Mutational analysis of a nanobody designed against a RidA family protein

The target was a RidA family protein from Pseudomonadota. Its binding site comprised a helical segment and two loops, which presented hydrophobic side chains, aspartates and accessible backbone groups.

Target sequence: MIIRTNPDVGYLGADIFDAFAFRQSVKAGDTYYYAGVAPLKGTLDSLELVGKDDMTAQFNYILDVIDACLKADGLDRSKLATWTFYTTDIKAFMEVMPGILGPWVGEHRPSSTTVEVRAFVHPDQLLEITATAVAA

Starting nanobody (VHH) sequence: QVQLQESGGGLVQAGGSLRLSCAASGNTYNTWYMGWYRQAPGKEREFVAAIMLSGYLKYADSVKGRFTISRDNAKNTVYLQMNSLKPEDTAVYYCASGFTFYWGQGTQVTVSS

Computed backbone of the complex, before any changes:
Amino acid sequence: MIIRTNPDVGYLGADIFDAFAFRQSVKAGDTYYYAGVAPLKGTLDSLELVGKDDMTAQFNYILDVIDACLKADGLDRSKLATWTFYTTDIKAFMEVMPGILGPWVGEHRPSSTTVEVRAFVHPDQLLEITATAVAA
Amino acid sequence: QVQLQESGGGLVQAGGSLRLSCAASGNTYNTWYMGWYRQAPGKEREFVAAIMLSGYLKYADSVKGRFTISRDNAKNTVYLQMNSLKPEDTAVYYCASGFTFYWGQGTQVTVSS
């Protein structure tokens, strides 16, 4: 059975999920698939970027949203299995990533992919992260 | 970069109708969302209506039943049909695309009592 939810964590409003036909958290068996988290917040009519020109601010916000989504599903960071980092500026991201990510994951190291992409939905967006967790 | 050009504003008496147009040109990558916003003097810009390529629609409560948003995808143009206009609808109306990431220059709508 597949369970689809939008955890109420101060991220996106329900109208965003409806308008773009997706859900933030999709559980299939013991596996939780999280939609990509962008440094955005708000509703369809008032969506705004968090951390303009600030890779660190965007990164920390995205990590906070992922952490809150995990907690809303009764999980924690130790249940992350894999994640993918998409960035428009891989040099800037690699400068800040180890110092933030290391303490954040601690001993529970997901598999990962990091790639540079041309653009995101918001022109000032620098980073987006997809994540998958396993409850077992 | 997308260019958005509004037209169709003007002076109209209360109870009347007006149709706004917004033509998108240039880099139309983000026109999957097109919206109308308005700003009265001394007030913050507020949401009016939005339409997506999927057919999803949203209206502000203050305009539901009076305003209709529509689009012509062949022309990359979105329309706002404004009926039963009130003096409170007086504002500069702005077209937006990609949510609120790109804006037109605005068109003045003035509703006289």

All structures and outcomes were computational predictions, with nothing measured experimentally. Residues were numbered sequentially along each chain, not by an antibody scheme. Every mutation was made in the nanobody, on the best design so far (the current lead).

1. L57T, in CDR2, left predicted binding essentially unchanged and was not retained. Neither leucine nor the smaller, more polar threonine made a persistent contact with the target, which probably explained the tolerance.

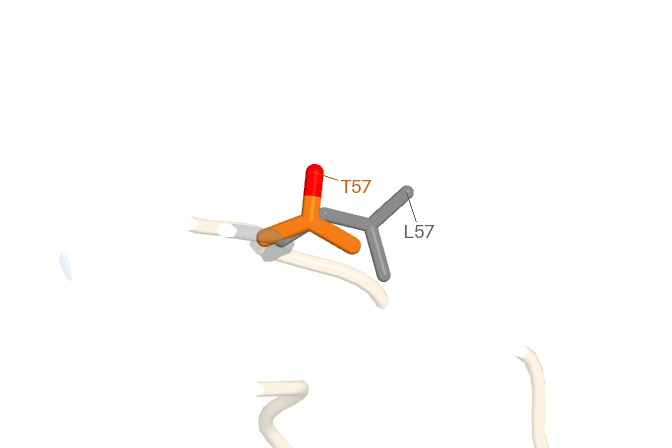
L57T, with no target residue near enough to draw; close-ups show the old side chain in gray, the new one in orange and target residues in blue. Here and below, any dashes link polar atoms that lie close in one sampled model; the text counts only contacts that most of the models share.

2. F101N, in CDR3, was predicted to impair binding. The phenylalanine had rested against target Val121, His122 and Pro123, whereas the mutant could not be placed reliably on the target. A polar amide probably suited this largely nonpolar patch poorly.

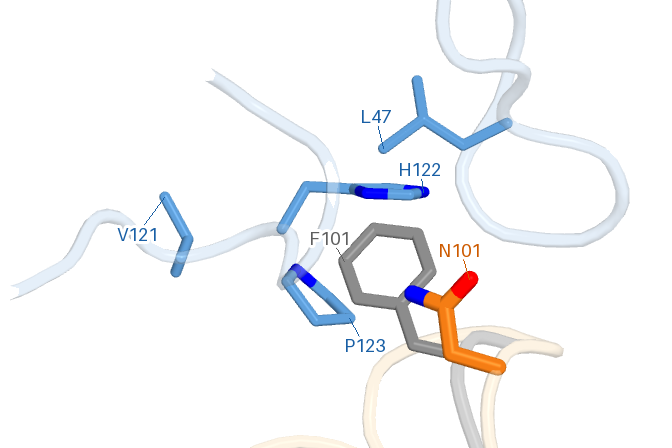
F101N beside target Leu47, Val121, His122 and Pro123.

3. F99Y, also in CDR3, ranked worse. The original ring had sat among target Ile16, Phe20, Leu44, Leu47 and Val121. Adding a hydroxyl left the binding mode uncertain, suggesting that this hydrophobic pocket lacked either room or a hydrogen-bond partner for it.

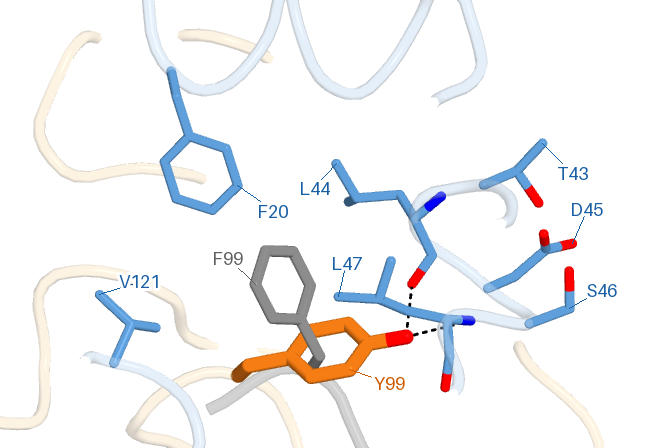
F99Y with nearby target residues, including Phe20, Leu44, Leu47 and Val121.

4. The CDR2 mutation Y56W was computed to be unfavorable. Tyrosine had lain against target Asp18, Ala19 and Leu44, spanning the helix and a loop. The larger indole may not have fitted there, although the mutant gave no dependable complex to inspect.

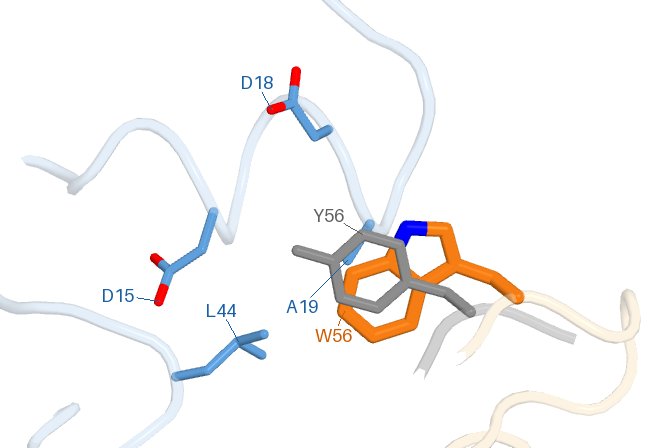
Y56W beside target Asp15, Asp18, Ala19 and Leu44.

5. Y102L, in CDR3, ranked about level with the current lead and was not kept. Leucine gave up the tyrosine's contact with target Pro123, which therefore appeared to contribute little.

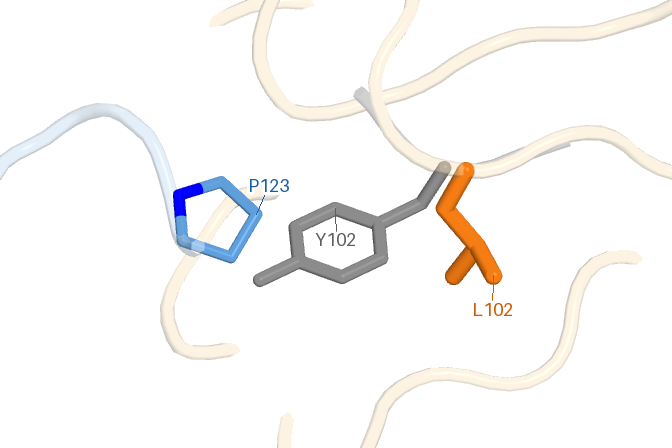
Y102L beside target Pro123.

6. K58N, in CDR2, was expected to reduce affinity. Lysine had formed salt bridges with target Asp15 and Asp45 while leaning on Leu44. The short, neutral asparagine could not reproduce that charge pairing, a likely reason why no well-defined complex emerged.

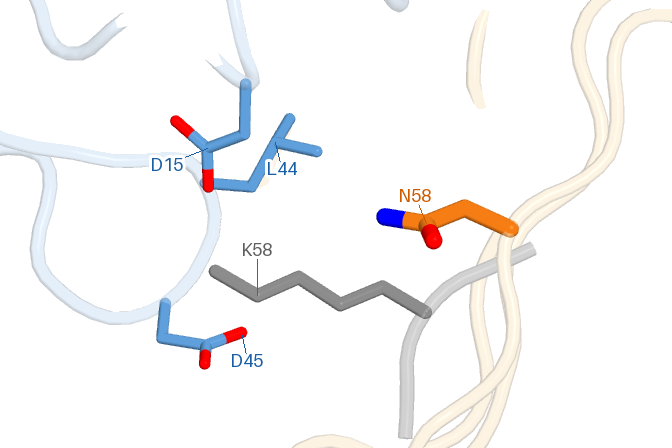
K58N beside target Asp15, Leu44 and Asp45.

7. N30G, in CDR1, was predicted to improve binding and became the current lead. Asparagine had only grazed target Val121, and glycine made no lasting contact. However, binder Tyr29 gained a hydrogen bond to the target Val121 backbone, and binder Met52 reached target Leu44. The benefit seemed indirect, perhaps arising because glycine let the loop settle differently.

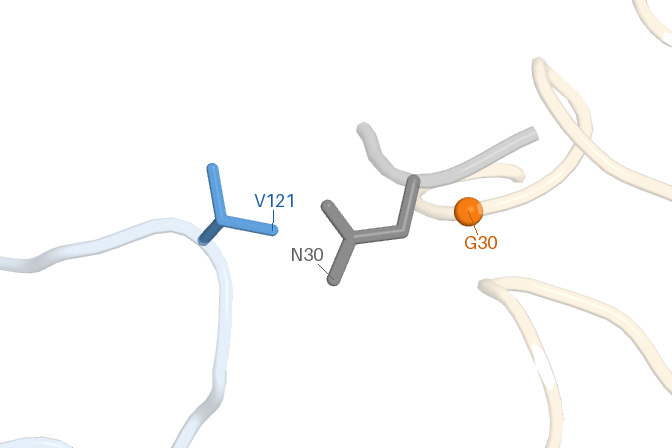
N30G beside target Val121.

8. The CDR1 mutant W32Y ranked worse. Tyrosine kept the tryptophan's contacts with target Phe20 and Val121 and added a hydrogen bond to the latter's backbone. Elsewhere, binder Lys58 gained contact with target Leu44, but binder Phe99 and Phe101 lost target Ile16 and Val121, respectively. The gains apparently did not offset a smaller ring and looser CDR3 packing.

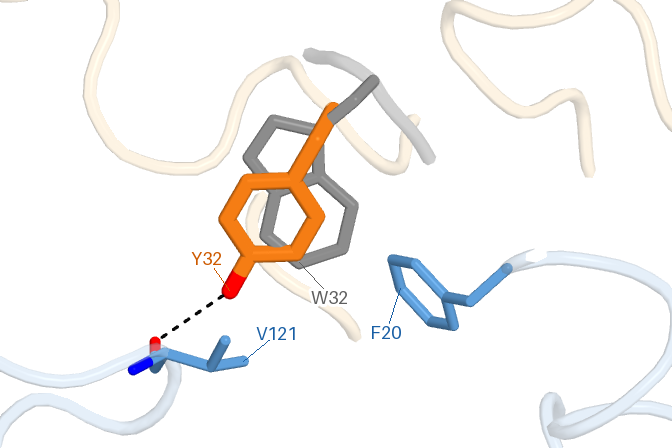
W32Y beside target Phe20 and Val121.

9. Reduced affinity was expected for Y29F, in CDR1. With the hydroxyl removed, the hydrogen bond to the target Val121 backbone disappeared and the ring merely brushed that residue. This suggested that the bond helped secure CDR1 in the current lead.

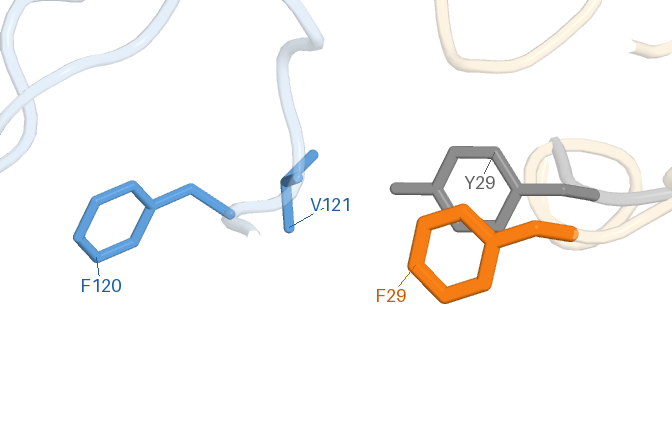
Y29F beside target Phe120 and Val121.

10. Y33F in CDR1 and Y56H in CDR2 were together computed to be unfavorable. Binder Phe33 still touched target Leu44 but lacked the tyrosine's hydrogen bond to its backbone. Binder His56 retained target Ala19 and lost Leu44. Either loss could have been responsible.

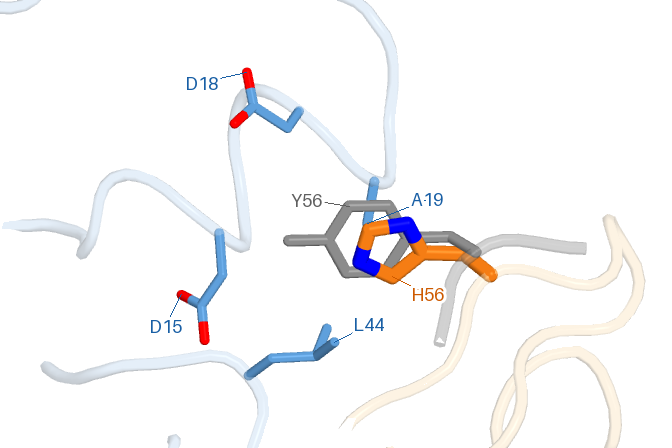
Y56H beside target Asp15, Asp18, Ala19 and Leu44.

11. F101V, in CDR3, was expected to enhance affinity and was carried forward. Valine kept target Pro123 but released Val121 and His122. Binder Tyr29 moved its hydrogen bond from the backbone of target Val121 to that of Phe120 and gained packing against Ala119 and Pro123. Meanwhile, binder Trp32 and Met52 lost target Phe20 and Ala19, respectively. A smaller side chain that, unlike asparagine, remained nonpolar may have let CDR1 approach the target loop more closely.

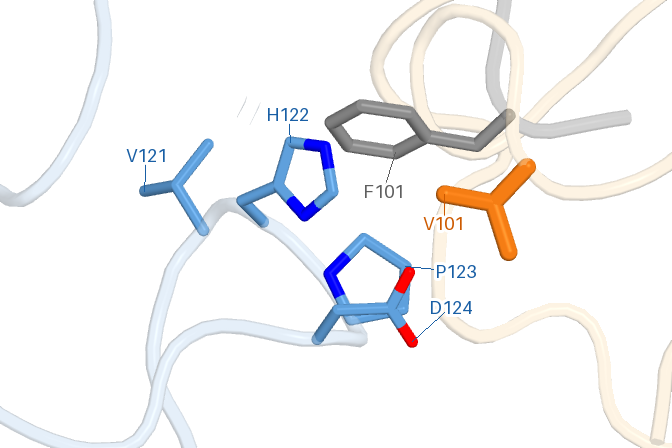
F101V beside target Val121, His122, Pro123 and Asp124.

12. Combining Y56I in CDR2 with V101A in CDR3 was predicted to impair binding. Isoleucine retained target Ala19 but not Asp18 or Leu44, while alanine still touched target Pro123. Binder Phe99 also lost target Val121. These losses seemingly outweighed a hydrogen bond from binder Tyr33 to the target Leu44 backbone and renewed contact between binder Met52 and target Ala19. The two mutations' effects could not be separated.

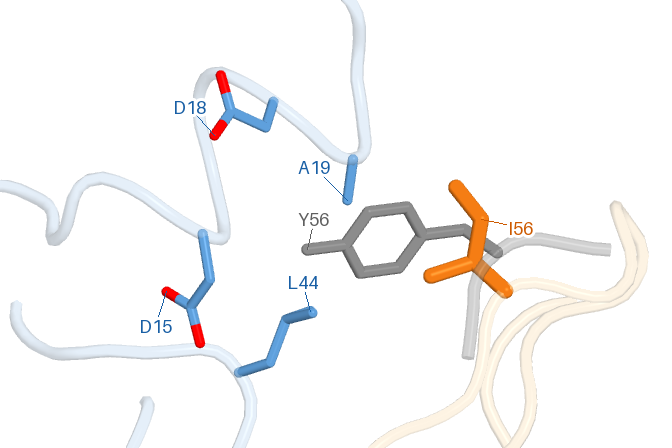
Y56I beside target Asp15, Asp18, Ala19 and Leu44.

13. The CDR2 double mutant M52L and L53S ranked better and became the current lead. Binder Leu52 lay against target Ala19 and Phe20, where methionine had contacted Phe20 and Leu44. Neither residue at binder position 53 engaged the target steadily. Branched leucine may have suited the helix, and serine an exposed position, but the contacts did not establish the cause.

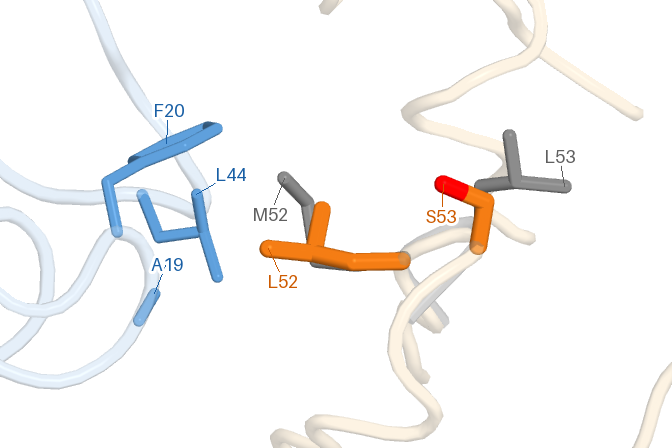
M52L and L53S with target Ala19, Phe20 and Leu44.

14. Y29L in CDR1, paired with S54N in CDR2, was expected to reduce affinity. Leucine lost the tyrosine's packing against target Ala119 and Pro123 and its hydrogen bond to the Phe120 backbone. Asparagine bonded to the backbone of target Ala19, which serine had scarcely reached. The CDR1 losses plausibly dominated, although neither mutation was tested alone.

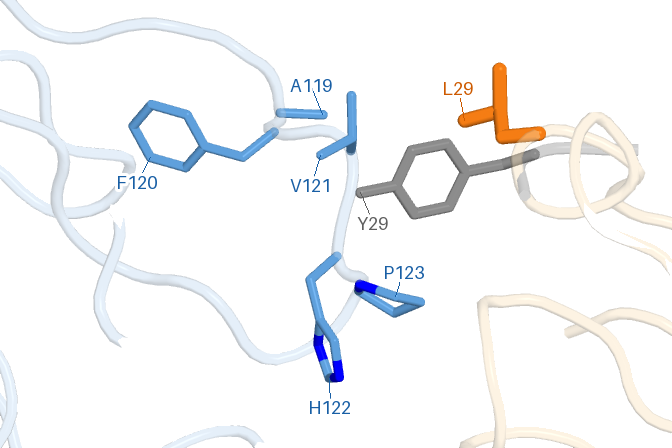
Y29L beside the target loop from Ala119 to Pro123.

15. Y56R, in CDR2, was computed to be strongly unfavorable. Despite the nearby target aspartates, arginine formed no salt bridge, and it kept target Ala19 while losing Asp18 and Leu44. Binder Leu52 also lost target Ala19, although binder Tyr33 gained a hydrogen bond to the target Leu44 backbone. Consistent with the other replacements here, the fit of the tyrosine ring appeared to matter more than complementary charge.

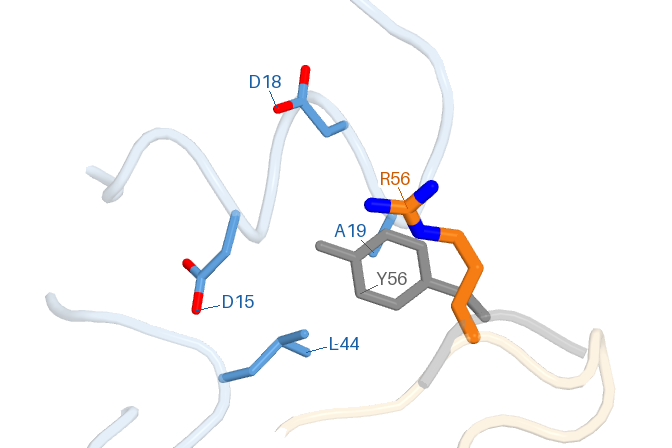
Y56R beside target Asp15, Asp18, Ala19 and Leu44.

16. Improved binding was predicted for G30Y, in CDR1, and the mutation was retained. Where glycine had made no stable contact, tyrosine lay along target Val121, His122 and Pro123 and hydrogen-bonded to the Phe120 backbone. It appeared to take over from binder Tyr29, which lost that bond and its contact with target Pro123. Binder Tyr33 gained its bond to the target Leu44 backbone, while binder Leu52 lost target Ala19.

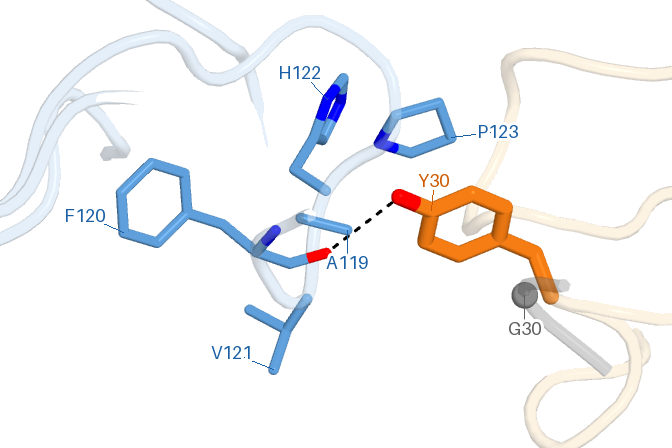
G30Y beside the target loop from Ala119 to Pro123.

17. Y30L, at the same position, ranked far worse. Leucine only skimmed target Pro123, forfeiting the ring's packing and the hydrogen bond to target Phe120. Binder Tyr29 also lost target Ala119, and binder Tyr33 its bond to target Leu44. Hydrophobicity alone seemed insufficient to replace a flat ring bearing a hydroxyl.

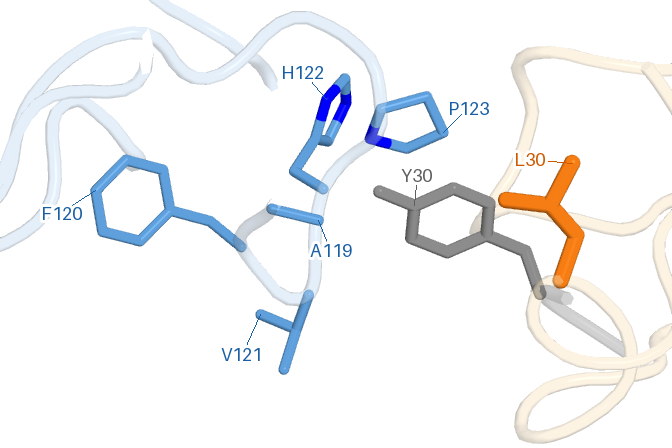
Y30L beside the target loop from Ala119 to Pro123.

The best design overall was mutant 16, which ranked far better than the starting nanobody. It carried N30Y (reached through glycine), M52L, L53S and F101V, and its interface was predicted with confidence.

Final sequence: QVQLQESGGGLVQAGGSLRLSCAASGNTYYTWYMGWYRQAPGKEREFVAAILSSGYLKYADSVKGRFTISRDNAKNTVYLQMNSLKPEDTAVYYCASGFTVYWGQGTQVTVSS

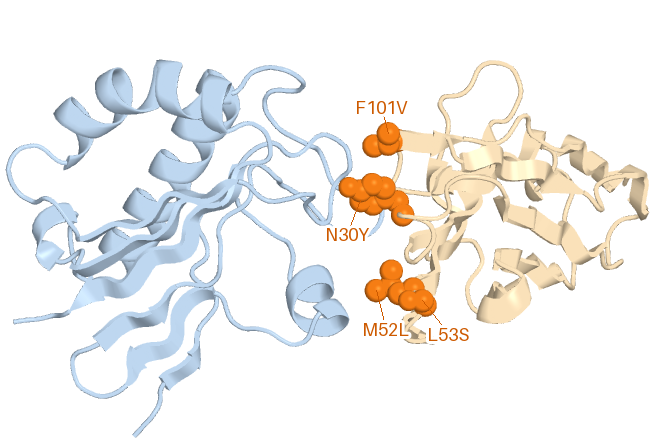
The final complex, with the target in pale blue, the binder in pale orange and side chains that differ from the start as orange spheres.

Against the target loop from Ala119 to Pro123, the predictions favored a CDR1 tyrosine that combined ring packing with a backbone hydrogen bond, best placed at binder position 30 with Tyr29 alongside. A compact nonpolar valine was preferred at binder position 101, and tryptophan at position 32 covered target Phe20 and Val121. Around the helix and the other loop, the favored binder had Tyr56 across target Asp18, Ala19 and Leu44, a positive Lys58 between target Asp15 and Asp45, and nonpolar Leu52 and Phe99 against target Phe20 and Leu47, respectively. Binder Tyr33 bonded to the target Leu44 backbone, and the unmutated framework residues Tyr37 and Phe47 engaged target Asp45.

Binder positions 57 and 102 tolerated the substitutions tried. The predictions disfavored added polarity at 99 or 101, a smaller ring at 32, loss of the charge at 58, replacement of Tyr56, and removal of whichever CDR1 tyrosine bonded to the target backbone at Phe120 or Val121.